Client: Which surface of the target does this minibinder cover?

Consultant: A patch of helices and adjoining loops on the response regulatory domain of DokA, a hybrid signal transduction protein from Dictyostelium discoideum. All structures and changes in binding here are computed, not measured.

Client: The target sequence is: YILVAEDNDINIKVVVRQLEKLGYTAIVGINGLKALEIIGSFPICLILLDCQMPQMDGFTCSTILRQIEPTGQRIPIIAMTANDSKDRCFEVGMDDYLSKPVRVDRLQKTLSDWI

The 71-residue starting binder is: NPNPKVYLTEGEKERLLRDAKRYLDELAKIDPERKDAYDEAFEEAEGFAKNDDTSFYVLVKVIRRQLERLQ

Predicted starting complex, target first:
């Protein structure tokens, strides 16, 4: 499963459709708290994480995940970001980024690099 | 609302904090290289317990499930 953590319905539909075209199954979390619950309940192999979400943003979500992950079981976290947040994304333990709007060719390449 | 509001009494918060500490100490026995990270996770839980009952409750559940996956 690929977790898509995103609060905007239009962005969700676009990313989920792109993932399905590429042969991946997506699970959607609409905020950082829901994303944390999904990671605890499903076998997630990669996370597409929007940095700006209500209730718990992507930076806080990534910080917590990196604190509780076991050694040797690091789930790749790919930020979905506007350009001005890249440095903070890496500071909180995200592994890569995709600029919004997410393009399918960039999504495919990024997924191939990390899966 | 995908994360329904959670209301916790002070007694429930104290119990959940003890549970979170116990779970994180067990995680540190399994994965000692992450002890500092688990100590930081407990500090995050303490912060949420003061300000955000819903986030606190979810975080304790996530920590418990992480322990269950490694046992």
């Amino acid at each position: 499963y690929i977790l898509v953590a995103e609060d905007n319905d239009i962005n969700i539909k676009v990313v989920v459709r792109q993932l399905e075209k590429l042969g991946y199954t997506a699970i959607v979390g609409i905020n950082g708290l829901k994303a944390l619950e999904i990671i605890g309940s499903f076998p997630i192999c990669l996370i597409l994480l929007d940095c700006q979400m209500p209730q718990m943003d992507g930076f806080t979500c990534s910080t917590i995940l990196r604190q509780i992950e076991p050694t040797g079981q690091r789930i790749p976290i790919i930020a979905m970001t506007a350009n001005d947040s890249k440095d903070r994304c890496f500071e909180v333990g995200m592994d890569d980024y995709l600029s919004k709007p997410v393009r399918v060719d960039r999504l495919q390449k990024t997924l191939s690099d990390w899966i | 609302n995908p994360n329904p509001k959670v209301y916790l009494t002070e007694g429930e918060k104290e119990r959940l904090l003890r549970d979170a500490k116990r779970y994180l100490d067990e995680l540190a026995k399994i994965d000692p290289e992450r002890k500092d990270a688990y100590d930081e996770a407990f500090e995050e839980a303490e912060g949420f317990a003061k300000n955000d009952d819903t986030s606190f409750y979810v975080l304790v559940k996530v920590i418990r499930r992480q322990l269950e996956r490694l046992q």

How do they meet?

Consultant: Binder helix 2 lies along the target's I64 to P70, while helix 3 covers its L33 to S41 and reaches across to I68 and P70. The binder's N-terminal loop sits by target I30.

Client: The first mutant is F42W, in helix 2, where the phenylalanine has no lasting contact with the target. Is it predicted to bind more or less avidly?

Consultant: Less avidly, it seems, so the starting design remains the current lead. No reliable binding arrangement emerges. Lost contacts cannot explain that, though the larger ring might disturb the binder's own packing.

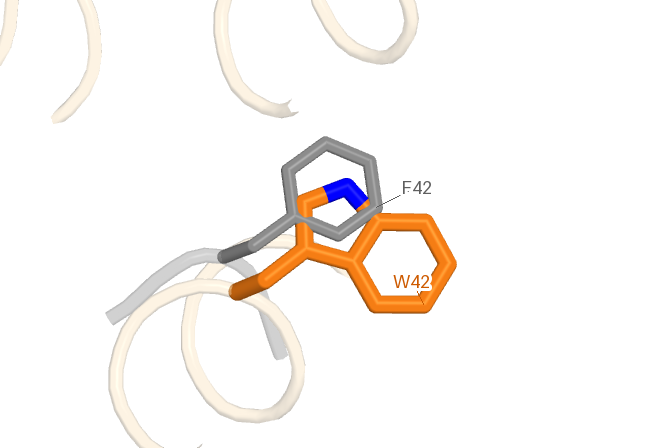
F42W is shown with the old side chain gray and the new one orange; target residues, blue in close-ups, are too distant to appear here. In every panel, a dashed line is a polar contact in that particular model; the text follows the consensus of the predictions, so the two can differ.

Client: Binder R34, in helix 2, hydrogen-bonds to the backbone of target R66 and E69 and rests against E69 and P70. Is binding diminished in the R34K mutant?

Consultant: No, it is predicted to be enhanced, and this becomes the current lead. Lysine keeps those hydrogen bonds without the packing. Elsewhere, binder L59 meets target I64 and binder S55 leaves target L33, so a small shift in seating may be responsible.

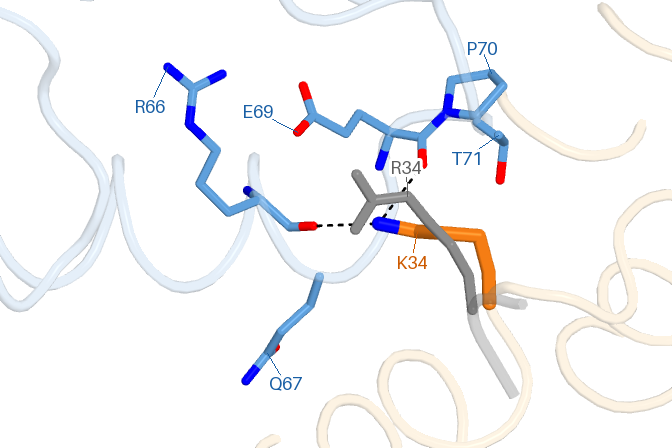
R34K is shown beside target R66, Q67, E69, P70 and T71.

Client: Next come K34N, I63M and R69M together. Binder K34 makes those backbone bonds. In helix 3, I63 has no stable target contact, while R69 bonds to the backbone of target I39 and lies against G40. Is binding unchanged?

Consultant: No, predicted binding drops sharply, with no dependable model of the complex. Asparagine may be too short to reach the target backbone, but the three effects cannot be separated.

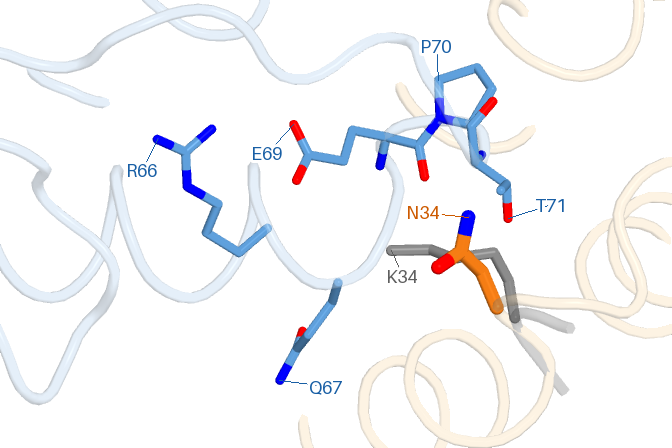
K34N, overlaid on the current lead's pose, is shown near target R66, E69 and P70.

Client: Another mutant combines K34R, at that backbone-binding position, with R65K and Q66R in helix 3. Binder R65 now only grazes target G40 and S41, and binder Q66 grazes I68, E69 and P70. Is it likely to be stickier?

Consultant: No, likely far less sticky, and its placement is uncertain. Each mutation alters the reach or charge of a side chain, and none can be blamed individually.

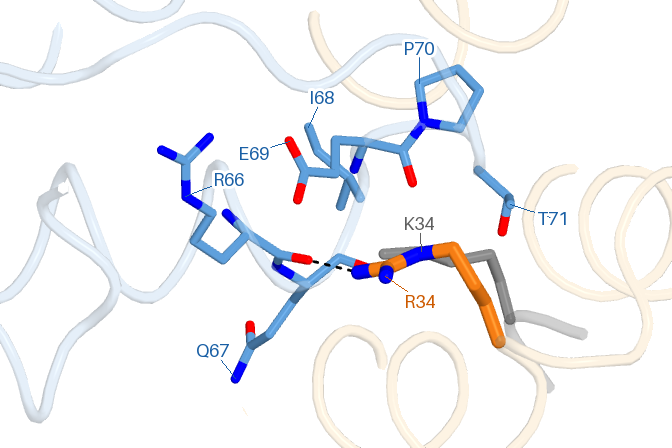
K34R is shown against the target stretch from R66 to T71.

Client: Take A41Y, V58K and Q66M. Binder A41, in helix 2, sits against target Q67; V58, in helix 3, against L33 and E37; and Q66 skims I68 to P70. Is this a better binder than the current lead?

Consultant: No, it is predicted to be much poorer, with no convincing fit. Added bulk at 41 or 58 could crowd the interface, although this combination isolates neither.

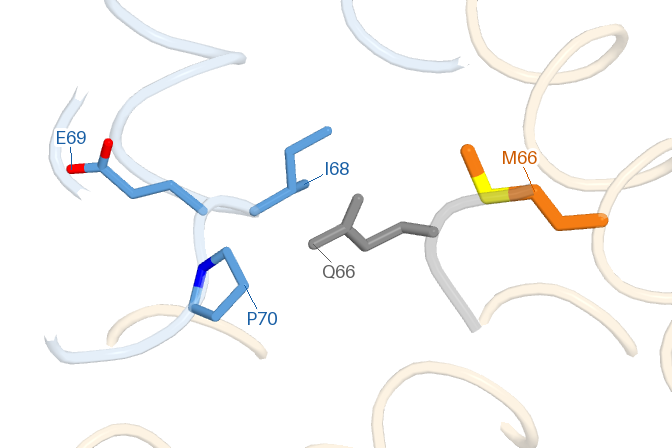
Q66M, placed on the current lead's pose, is shown with target I68, E69 and P70.

Client: Binder Y38, in helix 2, leans on target I68. What's the likely effect of Y38K?

Consultant: Likely a large loss in binding, so the current lead still carries only R34K. The mutant has no trustworthy position on the target. Plausibly, a charged side chain is a poor neighbor for the hydrophobic isoleucine.

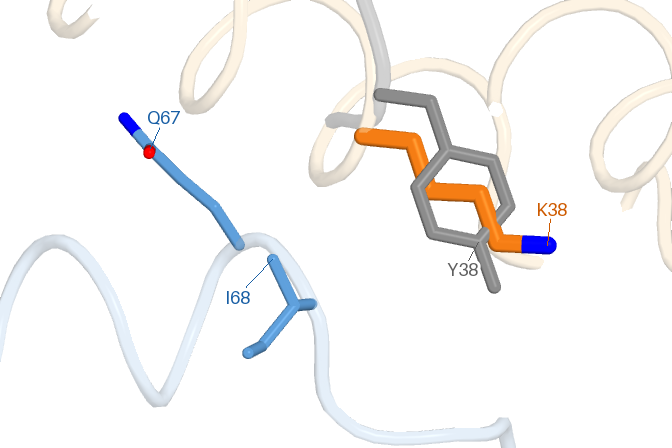
Y38K, superimposed on the current lead's pose, is shown with target Q67 and I68.

Client: At the binder's tip, N1 just brushes target I30 and K34. After N1Q, is binding expected to be more or less avid?

Consultant: More avid, by the prediction, and N1Q is carried forward. Glutamine brushes the same residues, so local contacts don't explain the gain. Farther off, binder E40 now meets target Q67, D52 hydrogen-bonds to target Q55, and S55 returns to target L33.

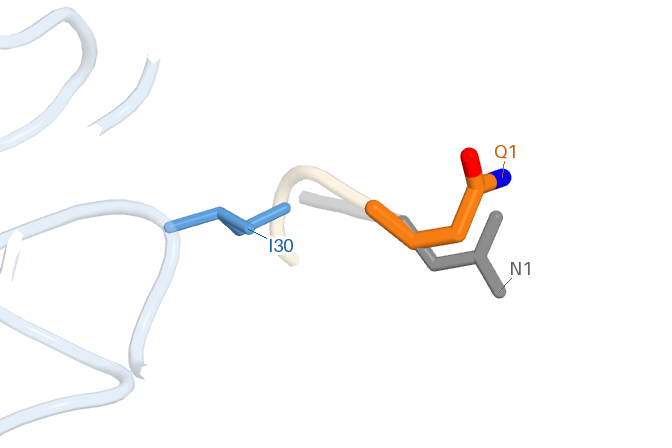
N1Q is shown next to target I30.

Client: Binder K34 now bonds to the backbone of target R66, Q67 and E69. Is binding diminished by K34R alone?

Consultant: Yes, greatly diminished in the prediction, which leaves the binding geometry unresolved. With these neighbors on the binder, lysine's compact charged tip may fit the cluster of backbone carbonyls better than arginine's broad one.

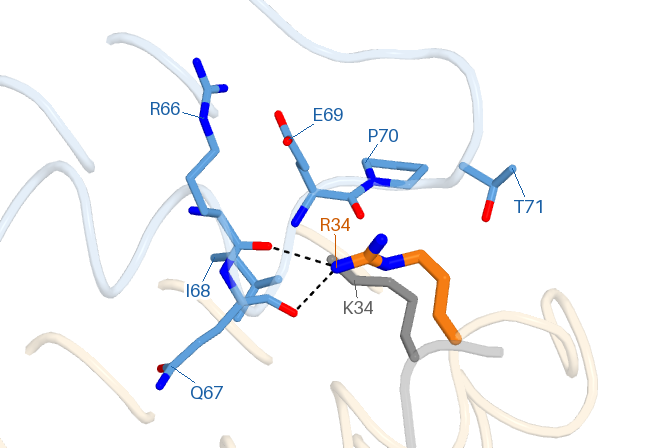
K34R is shown with target R66, Q67, E69 and their neighbors.

Client: Binder A41 tucks against target Q67. Does A41Q leave binding unchanged?

Consultant: No, computed binding goes down steeply, and no credible complex results. The tyrosine-containing mutant fares similarly, which suggests that helix 2 has room here only for a small side chain.

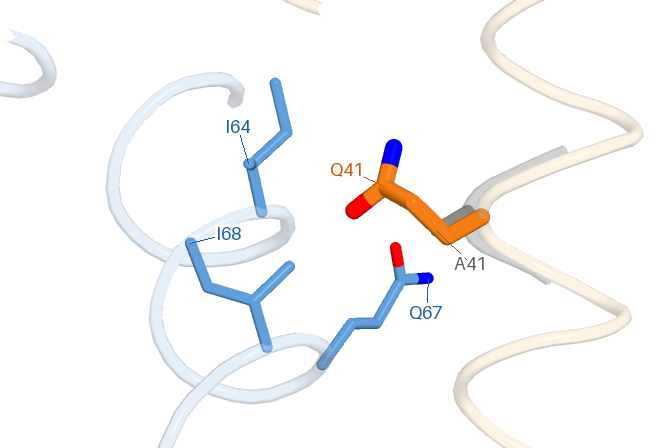
A41Q is shown near target I64, Q67 and I68.

Client: Binder Q1 makes only glancing contact with target I30 and K34. Is Q1F likely to make the binder stickier?

Consultant: No, likely much less sticky, with no clear docking position. Such faint contacts hardly explain a loss this large. Perhaps an aromatic ring is ill suited to a chain end that probably faces water.

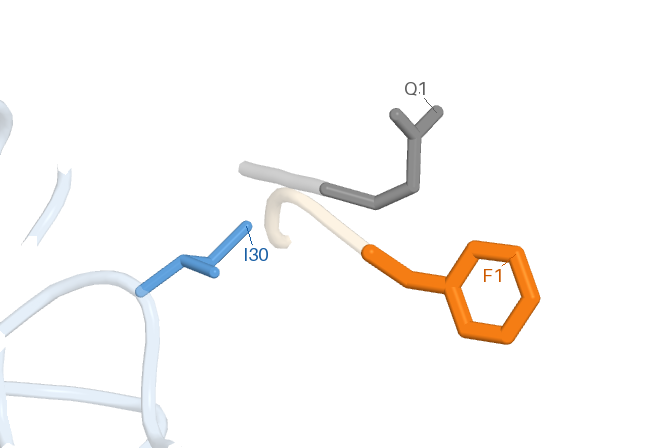
Q1F is shown beside target I30.

Client: Y38T, E40D and F48I all fall in helix 2, where the old residues rest on target I68, Q67 and M56, respectively. Is this mutant a better binder than the current lead?

Consultant: No, they're predicted to be on par, and the mutations are not kept. Binder T38 and D40 only skim target Q67, I48 skims M56 and I64, and binder K34 loses its bond to the Q67 backbone. New packing of binder E44 on target I64 and V62 on target E37 may compensate. In this combination, at least, position 38 can do without a ring.

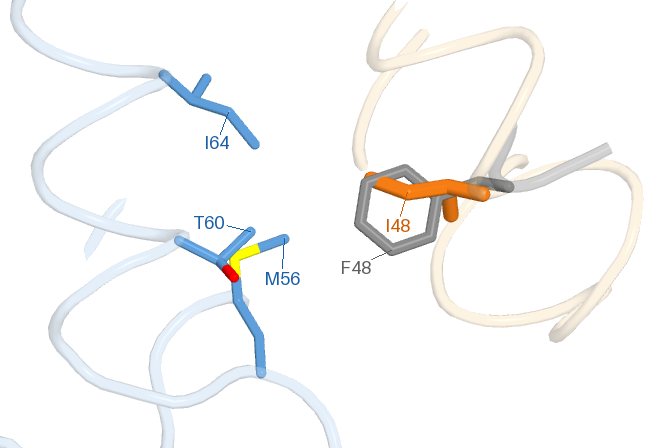
F48I is shown with target M56, T60 and I64.

Client: Binder V62, in helix 3, nestles against target L36. What's the likely effect of V62R?

Consultant: Likely a severe loss in binding, and the mutant cannot be placed reliably. Valine and leucine make a close hydrophobic pair, so a long, charged arginine probably has trouble both fitting and staying hydrated.

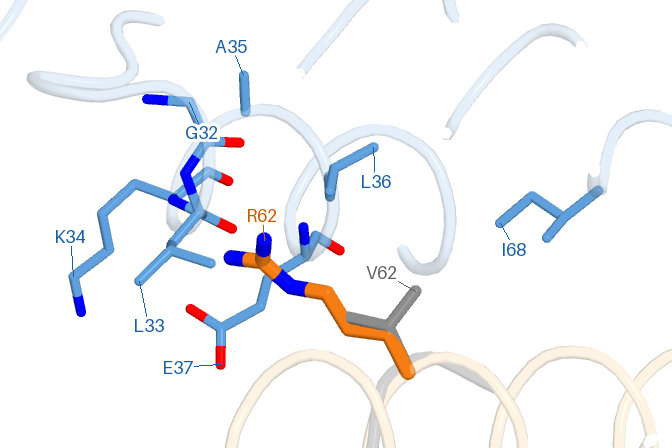
V62R, laid over the current lead's pose, is shown among target L33, L36, E37 and I68.

Client: In the binder's N-terminal loop, N3 lies against target L33 and K34. After N3W, does it bind more or less avidly?

Consultant: Far less avidly, according to the prediction. Tryptophan keeps both contacts and adds target E37, but binder D52 and S55 lose their hydrogen bonds to target Q55, and S55 also leaves L33. Accommodating the ring may pry open the neighboring interface.

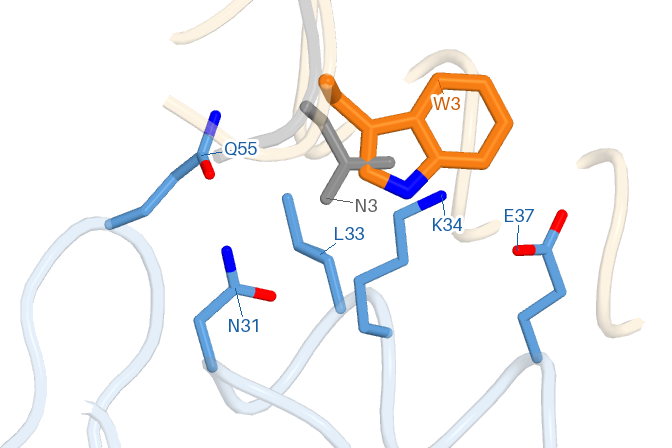
N3W is shown with target N31, L33, K34, E37 and Q55.

Client: Binder R65, in helix 3, now rests on target G40. Is binding diminished with R65K by itself?

Consultant: No, modelled binding is enhanced, and R65K joins N1Q and R34K in the current lead. Lysine stays against G40 and adds a hydrogen bond to target S41. Its shorter reach may put the charged tip at a better distance from the serine.

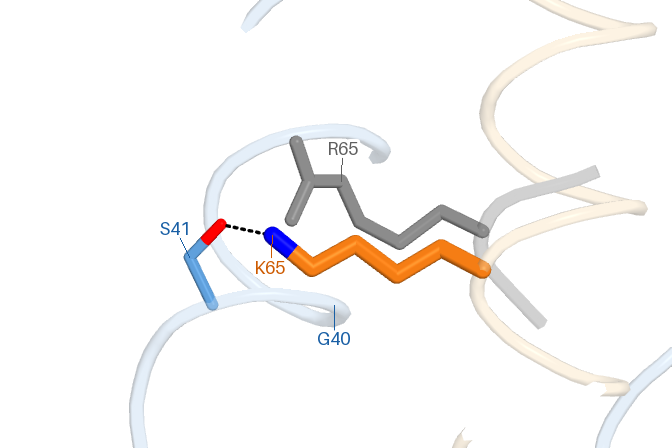
R65K is shown beside target G40 and S41.

Client: Binder P2, in the N-terminal loop, sits on target I30. Does P2A leave binding unchanged?

Consultant: Yes, about unchanged in the prediction, and proline stays. Alanine only grazes target I30 and N31, which suggests that this peripheral packing contributes little.

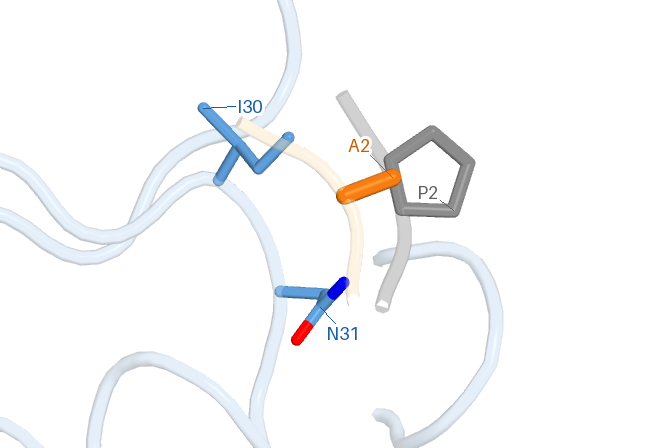
P2A is shown near target I30 and N31.

Client: Binder D31, in the loop before helix 2, hydrogen-bonds to both the backbone and side chain of target T71. Is D31L likely to be stickier?

Consultant: No, likely less sticky. Leucine settles against target P70, but its side chain cannot hydrogen-bond. Binder E33 picks up a bond to T71 and N3 one to target N31, while S55 loses its bond to target Q55. The gains apparently fail to replace aspartate's polar hold.

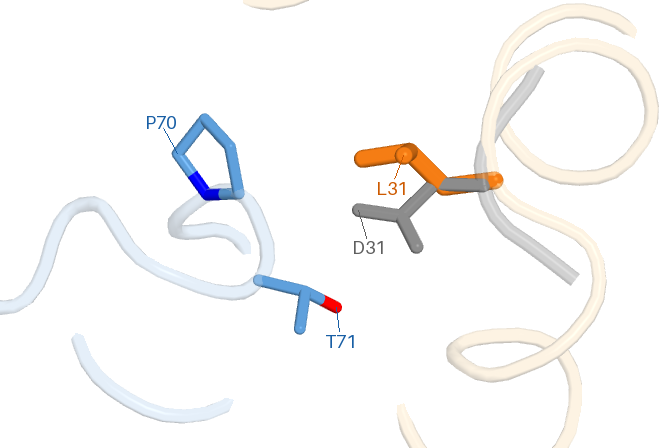
D31L is shown with target P70 and T71.

Client: Binder V58 presses against target L33 and E37. Is the V58T mutant a better binder than the current lead?

Consultant: No, it is expected to be far poorer, and its bound arrangement is uncertain. Threonine is nearly valine's size, so the likely problem is polarity: a hydroxyl replaces a methyl near the target's leucine.

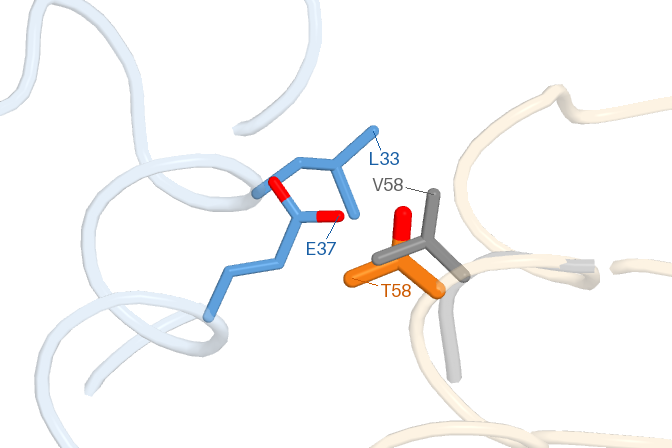
V58T, overlaid on the current lead's pose, is shown with target L33 and E37.

Client: Consider K34R, A37K and E44T, all in helix 2. Binder K34 bonds to the backbone of target R66, Q67 and E69, A37 lies against Q67, and E44 just reaches target T63 and Q67. What's the likely effect?

Consultant: Likely a gain in binding, and all three enter the current lead. Binder R34 bonds to the backbone of R66 and E69, lies along E69 and T71, and forms a salt bridge with E69. K37 stays against Q67, while T44 meets target I64 and hydrogen-bonds to Q67. Target Q55 now bonds to the backbone of binder N3 instead of to S55.

Threonine's methyl and hydroxyl plausibly suit that mixed surface. Since K34R alone is predicted to hurt an earlier lead, arginine's value seems to depend on its surroundings, and no single mutation can take the credit.

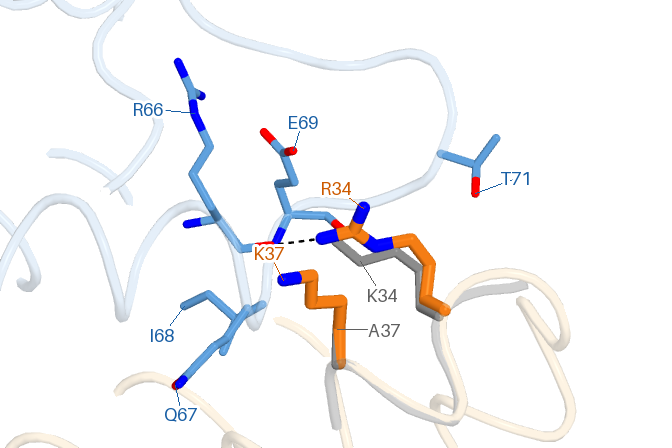
K34R and A37K are shown with target R66, Q67, I68, E69 and T71.

Client: Now Y38K, A41E and R69Q. Binder Y38 contacts target I68, A41 contacts Q67, and R69 lightly touches I39 and G40. Does this mutant bind more or less avidly?

Consultant: Much less avidly, the prediction suggests, with no well-defined complex, so the current lead stands. The effects are entangled, but the result agrees with those for Y38K alone and for larger residues at 41.

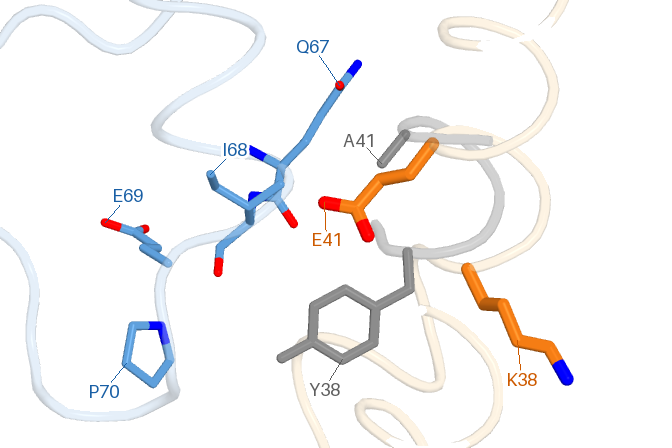
Y38K and A41E, placed on the current lead's pose, are shown with target Q67, I68, E69 and P70.

Client: Which design comes out best overall?

Consultant: The one differing from the start by N1Q, A37K, E44T and R65K, with arginine back at 34. It is predicted to bind far better than the start, through a confidently modelled interface. Its sequence is: QPNPKVYLTEGEKERLLRDAKRYLDELAKIDPERKDKYDEAFETAEGFAKNDDTSFYVLVKVIRKQLERLQ

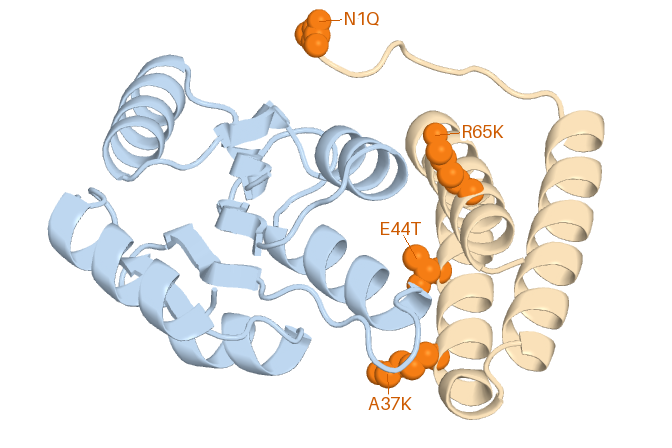
The whole final complex is shown with the target pale blue, the binder pale orange, and side chains that differ from the start as orange spheres.

Client: What does this target want from a binder?

Consultant: The predictions favor a close-fitting, largely nonpolar center: binder V58 and V62 against target L33 and L36, and a small A41 against target Q67. Binder Y38 covers target I68 and F48 covers M56 and I64, although smaller uncharged replacements are tolerated in one combination.

Around that center, they favor polar side chains of suitable reach: D31 for target T71, K61 for E37, and K65 for S41. Position 34 does best with a long, positive side chain for the backbone of target R66 and E69, lysine alongside A37 and E44, or arginine alongside K37 and T44. They disfavor bulk at 41, polarity at 58, positive charge at 38 or 62, leucine at 31, and larger, aromatic replacements at 1, 3 or 42.